The binder covers a surface of the Thorarchaeota Roadblock/LAMTOR2 domain-containing protein where an acidic N-terminal segment and neighbouring strands meet the C-terminal helix and tail.

Target sequence: MPFDDIDEFEKEFSEGKLKIRIVELENGLLILLSDSEKYRMGHSAAAIPPSHTRPQPTSTGLFSTGPDSVLVRTLAERVADITKQMVMIVAGVQDLNPNTMIELMQLLKNHFVQ

The binder is an antibody Fv, with starting sequences: VH: QVQLQESGPGLVKPSETLSLTCTVSGFPGPIVWNHWVRQAPGKGLEWLGVIDTNGETKYNTPFTSRLTISVDTSKNQFSLKLSSVTAADTAVYYCARTTLISKYHWGQGTLVTVSS VL: EIVLTQSPDFQSVTPKEKVTITCRASQSVDENLHWYQQKPDQSPKLLIKHADQLLSGIPSRFSGSGSGTDFTLTINSLEAEDAATYYCQQNIGNRLTFGQGTKLEIK

Binder residues are prefixed VH or VL, target residues have no prefix, and numbering is sequential along each chain. All structures and binding effects are computed rather than measured. Each mutant is built on, and compared with, the reference, meaning the best design so far.

Mutant 1 combines VH I101P, VL H50F and VL S56R. VH I101, in CDR-H3, lies against D5, I6, D7, I22 and E24; in CDR-L2, VL H50 rests on H111 and VL S56 grazes P2. Together the substitutions are expected to lower affinity sharply. No reliable complex is predicted. Proline may remove packing and constrain the loop, but its effect cannot be separated from the other two.

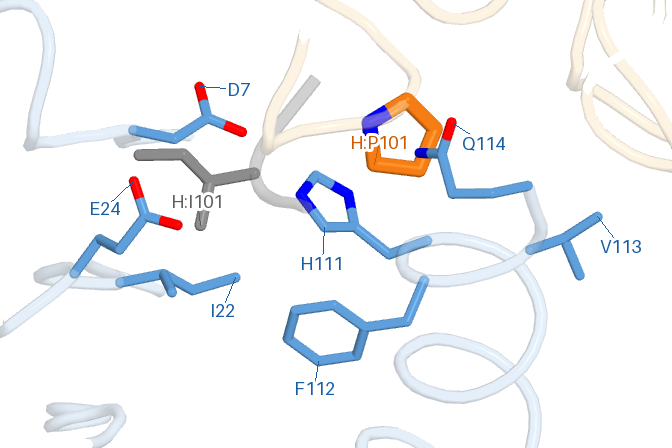
VH I101P laid onto the reference pose near D7, I22, E24 and F112, with the old side chain gray, the new one orange and target residues blue. Here and below, any dashes link polar atoms that lie close in one sampled model; a bond that most other predictions lack is treated as absent in the text.

Mutant 2 carries VH T98V, at a CDR-H3 threonine that only brushes Q114. This variant is predicted to gain affinity and becomes the reference. The valine itself just reaches V113, but its neighbours adjust: VH L100 forms a backbone hydrogen bond with V113, VH W33 moves from Q114 to V113, and VH I101 exchanges D7 for F112, while VL N94 loses its packing against Q114. Replacing a hydroxyl with a methyl may help seat the loop against the target's hydrophobic C-terminal residues.

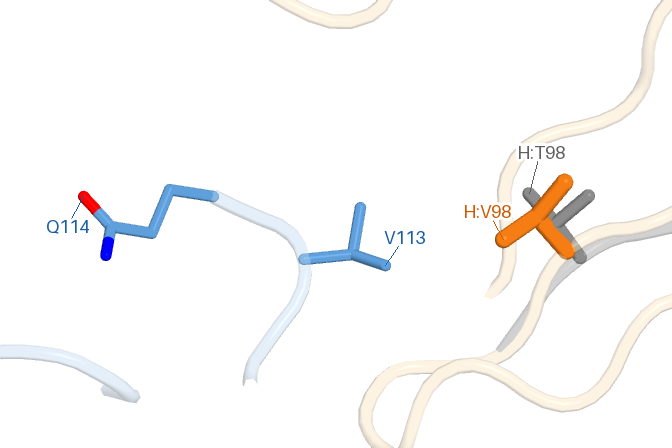
VH T98V beside V113 and Q114.

Mutant 3 combines VH V98L, VL H50Q and VL N94I. VH V98 skims V113, VL H50 rests on H111 and hydrogen-bonds to the N110 and H111 backbone, and VL N94, in CDR-L3, bonds to the Q114 backbone. Introduced together, the substitutions severely compromise predicted affinity. The complex is too uncertain to assign contacts; crowding by leucine and lost hydrogen bonds are both possible causes.

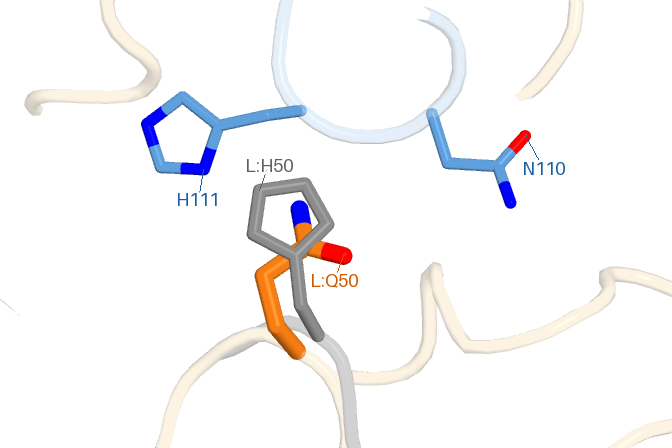
VL H50Q beside N110 and H111.

Mutant 4 carries VH K103R. This CDR-H3 lysine hydrogen-bonds to the backbone of F3 and I6 and lies along D4 and D7. Computationally, the mutant binds less favorably than the reference. Arginine keeps both bonds and adds a salt bridge to D7, but, among other shifts, VH V2 loses D4 and VH I101 loses I22. The larger guanidinium group may disturb its neighbours enough to outweigh the new charge pair.

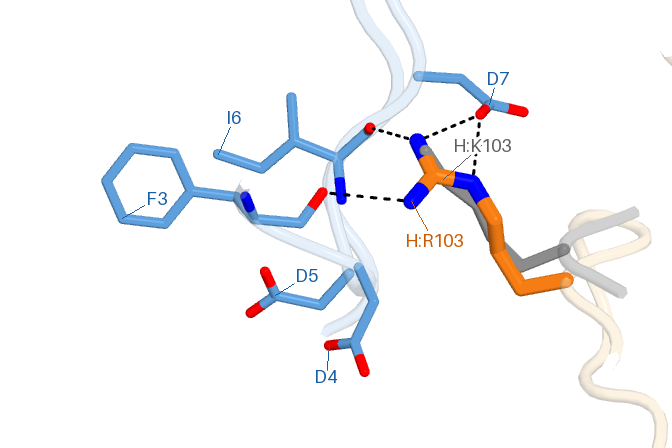
VH K103R with the target segment from F3 to D7.

Mutant 5 pairs VH T99Y with VH L100F in CDR-H3. The threonine lightly touches E24 and V113, whereas the leucine sits among L29, T83, Q85 and F112. Modelled engagement of the target wanes drastically, and no dependable binding mode emerges. Two adjacent aromatic rings may exceed the available space, although either could be responsible alone.

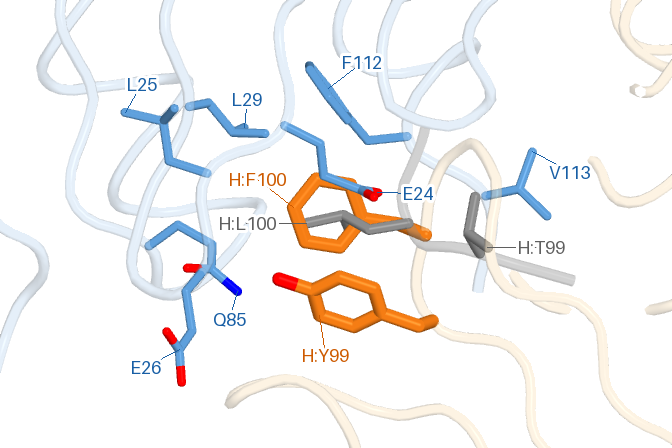
VH T99Y and VH L100F near E24, L29, Q85, F112 and V113.

Mutant 6 pairs VL E31Q with VL Q53I. The CDR-L1 glutamate hydrogen-bonds to N110, and the CDR-L2 glutamine lies against F9. This variant is predicted to perform better against the target, and both substitutions are carried forward. VL Q31 gives up the hydrogen bond and only grazes K11 and N110, while VL I53 stays on F9. A nonpolar partner for that aromatic ring plausibly explains the gain, though the pair does not isolate it.

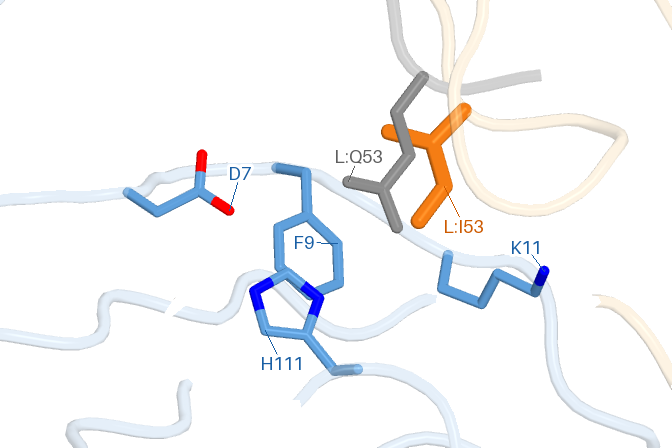
VL Q53I near D7, F9, K11 and H111.

Mutant 7 carries VH T99S, where threonine makes marginal contact with E24 and V113. The substitution is expected to leave affinity about the same and is not retained. Serine makes the same light contacts, and VH H105 gains packing against D4. The threonine methyl appears to contribute little.

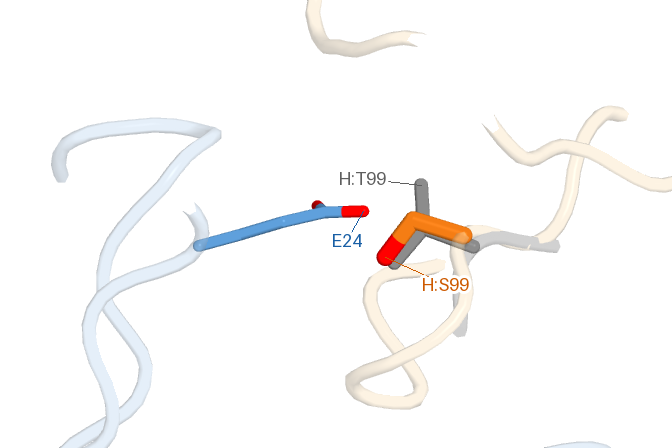
VH T99S beside E24.

Mutant 8 combines VH I101L with the reversion VL I53Q. VH I101 contacts D5, I6, I22, E24 and F112, and its backbone hydrogen-bonds to H111; VL I53 rests on F9. The variant is predicted to lose much affinity. Leucine keeps I22 and F112 and picks up D7, but loses D5, I6, E24 and the H111 bond, while glutamine still meets F9. Moving the side-chain branch point probably spoils a close fit, and the reversion may add to the cost.

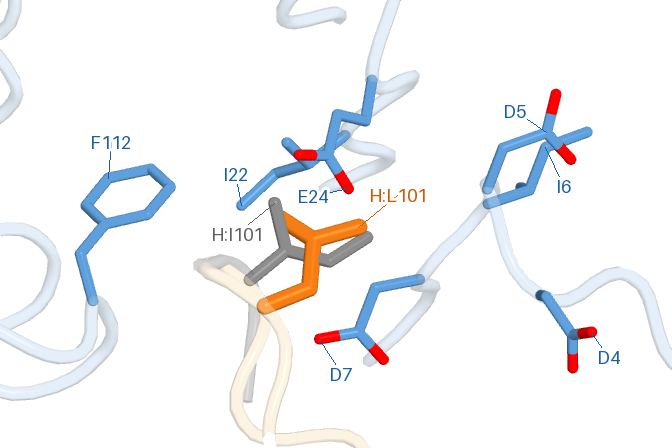
VH I101L among D5, I6, D7, I22, E24 and F112.

Mutant 9 carries VL K49N, at a framework lysine that forms a salt bridge with D7. Introduced into the binder, it gives a lower predicted affinity. Asparagine, shorter and neutral, makes no stable contact with the target, so the loss is most simply attributed to the missing charge pair.

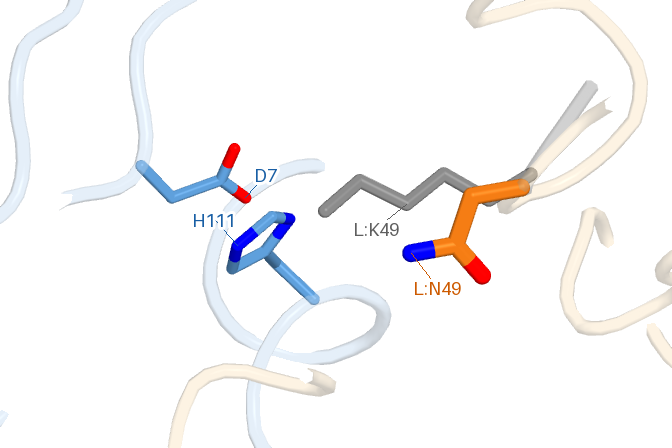
VL K49N near D7 and H111.

Mutant 10 carries VH P30S, at a CDR-H1 proline resting against E26. Computationally, it binds comparably to the reference, which stays unchanged. Serine hydrogen-bonds to the E26 backbone, apparently an even trade for the proline's packing.

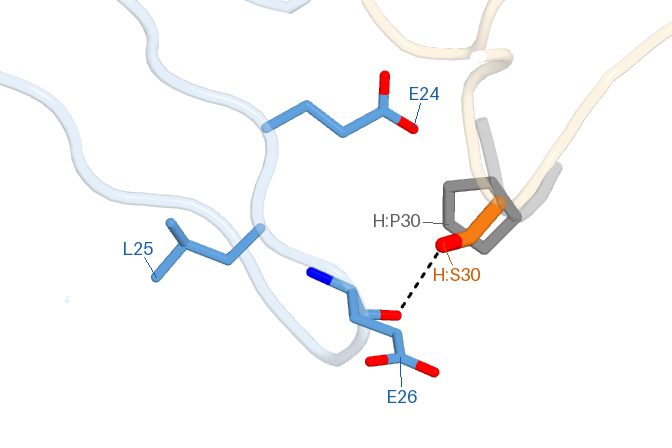
VH P30S beside E24, L25 and E26.

Mutant 11 pairs VH W33Y with VL I53Y. The CDR-H1 tryptophan covers V113 and Q114, and the isoleucine contacts F9. Predicted engagement weakens greatly. VH Y33 reaches only V113, while VL Y53 keeps F9 and adds hydrogen bonds to D7 and the E8 backbone. The smaller ring at VH 33 may cover the tail less well, or the new bonds may not repay the cost of burying polar groups.

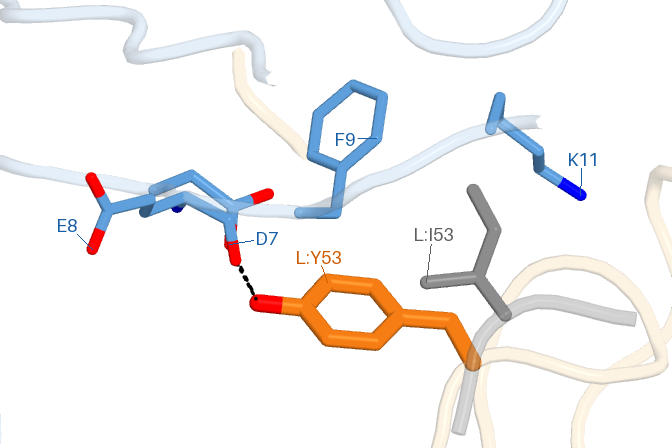
VL I53Y near D7, E8, F9 and K11.

Mutant 12 combines VH P30Y, VL Q31E and VL N94G. The proline contacts E26, the glutamine brushes K11 and N110, and the asparagine hydrogen-bonds to the Q114 backbone. In the predictions, this variant outperforms the reference and replaces it. VH Y30 spans E24, L25 and E26, VL E31 restores the bond to N110, and VL G94 scarcely reaches Q114. Elsewhere, VH V98 and VH S102 engage Q114 and VH F27 gains D4, while VH W33 and VH L100 release V113 and VL H50 loses its packing on H111. Broader aromatic packing, the recovered bond and more room for the tail may each contribute.

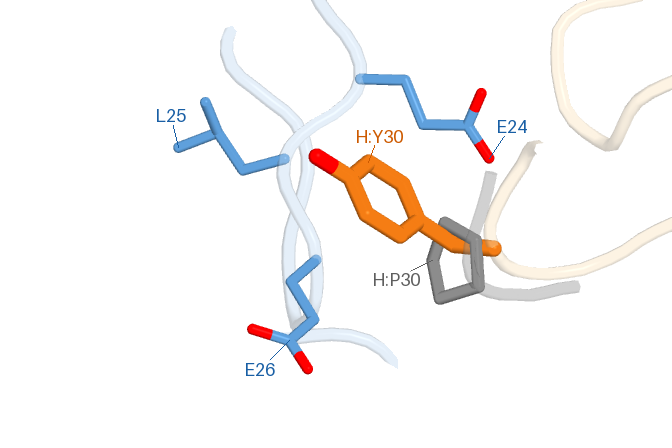
VH P30Y beside E24, L25 and E26.

Mutant 13 pairs VH Y30P with VH W33Y. The tyrosine lies across E24, L25 and E26, and the tryptophan against Q114. The substitutions are expected to reduce affinity substantially. Proline loses L25, and although VH Y33 touches both V113 and Q114, VH V98 and VH S102 let go of Q114 as CDR-H3 returns toward V113. Both mutants containing VH W33Y fare poorly, which suggests a preference for tryptophan, but neither tests it alone.

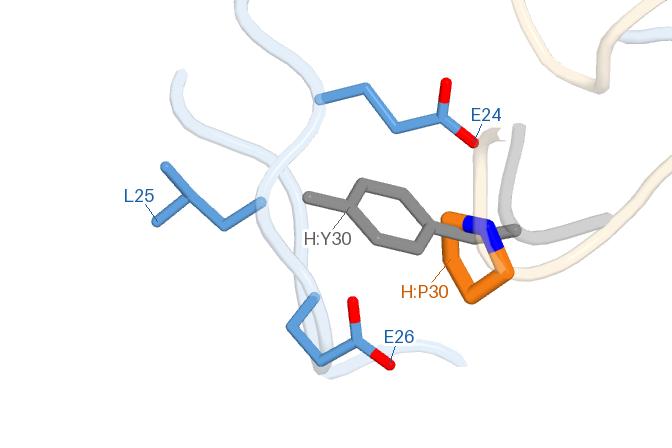
VH Y30P beside E24, L25 and E26.

Mutant 14 combines VH Y30P, VH I31L and VH I101L. VH Y30 covers E24 to E26, VH I31 grazes E24 and Q85, and VH I101 bridges D5, I6, I22, E24 and F112. The variant is predicted to suffer a large loss of affinity. Proline again gives up L25, VH L31 remains peripheral, and VH L101 gains D7 but loses F112 and the H111 bond. VH V2 and VH F27 also lose packing against the acidic segment. As in mutant 8, leucine seems unable to reproduce the isoleucine's fit, though its share of the loss is unresolved.

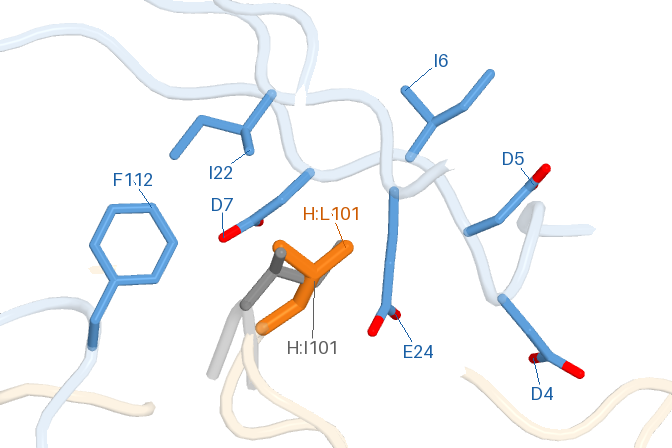
VH I101L with D4 to D7, I22, E24 and F112.

Mutant 15 carries VH Y30H, replacing the ring that lies over E24, L25 and E26. With this substitution, predicted affinity is essentially conserved, and the reference keeps its tyrosine. Histidine contacts only E26, and VH F27 loses D4. The thinner contacts do not explain the similar outcome, and they caution against crediting the gain in mutant 12 to tyrosine's wider reach alone.

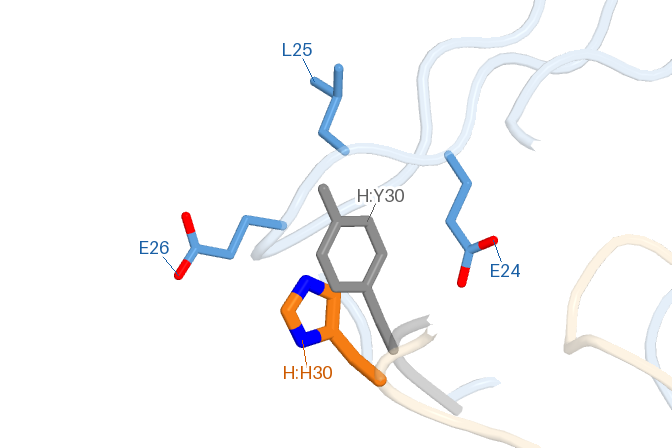
VH Y30H beside E24, L25 and E26.

Mutant 16 pairs VH I101K with VH S102H. The isoleucine sits among D5, I6, I22, E24 and F112, while the serine lies against H111 and hydrogen-bonds to its backbone and to Q114. Computationally, the mutant binds far less favorably than the reference, and its position on the target is uncertain. Lysine would bring a charge into a partly hydrophobic site and histidine would add bulk beside H111, so either may unseat the loop.

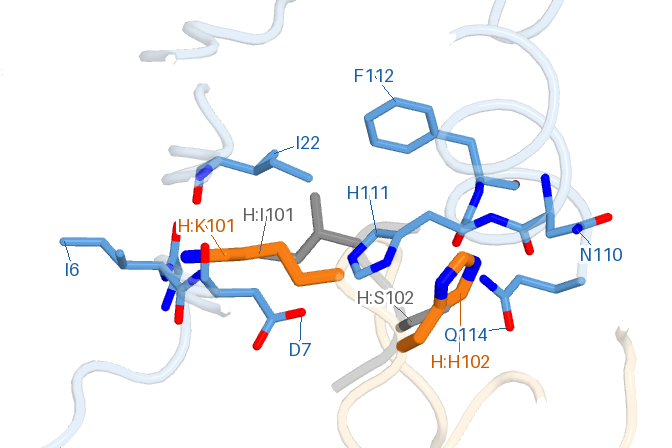
VH I101K and VH S102H laid onto the reference pose near I6, I22, H111, F112 and Q114.

The best design overall is mutant 12, which carries VH P30Y, VH T98V, VL Q53I and VL N94G relative to the start. It is predicted to bind far better than the starting design, and its interface is modelled with confidence.

Final sequences: VH: QVQLQESGPGLVKPSETLSLTCTVSGFPGYIVWNHWVRQAPGKGLEWLGVIDTNGETKYNTPFTSRLTISVDTSKNQFSLKLSSVTAADTAVYYCARVTLISKYHWGQGTLVTVSS VL: EIVLTQSPDFQSVTPKEKVTITCRASQSVDENLHWYQQKPDQSPKLLIKHADILLSGIPSRFSGSGSGTDFTLTINSLEAEDAATYYCQQNIGGRLTFGQGTKLEIK

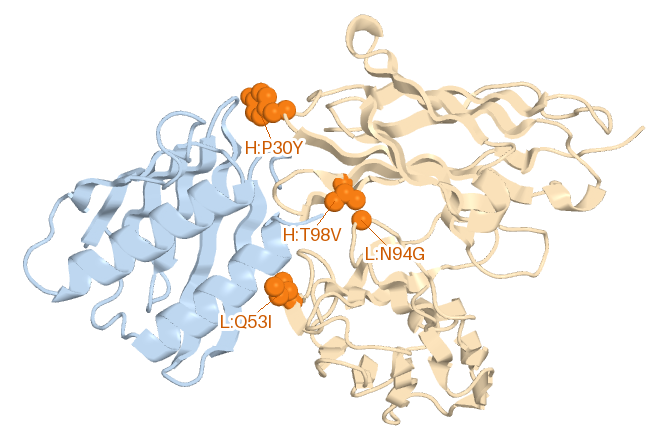
The final complex, with the target pale blue, the binder pale orange and side chains that differ from the start shown as orange spheres.

The predictions favor an interface centred on an aliphatic CDR-H3, with leucine at VH 100 against L29 and F112, isoleucine at VH 101 joining I6 and I22 to F112, and valine rather than threonine at VH 98. The target's C-terminal end is met by tryptophan at VH 33 and a small polar serine at VH 102, with VL E31, VL N32 and VL H50 hydrogen-bonding to N110. The acidic N-terminal segment favors lysines at VH 103 and VL 49, supported by VH V2, VH F27 and VH H105 around D4. Nearby, VL D52 pairs with K11, and isoleucine at VL 53 appears to suit F9. There is some latitude at VH 30, where histidine matches tyrosine, at VH 99, where serine matches threonine, and at VL 94, where the best design accommodates glycine.

Single substitutions argue against arginine at VH 103 and asparagine at VL 49. Evidence from combinations also argues against replacing VH I101, even with leucine, exchanging VH W33 for tyrosine, or adding bulk at VH 98 to 100 or VH 102. An added hydrogen bond or salt bridge does not by itself secure higher predicted affinity, and the favored designs preserve the close fit of CDR-H3 between the two ends of the target chain.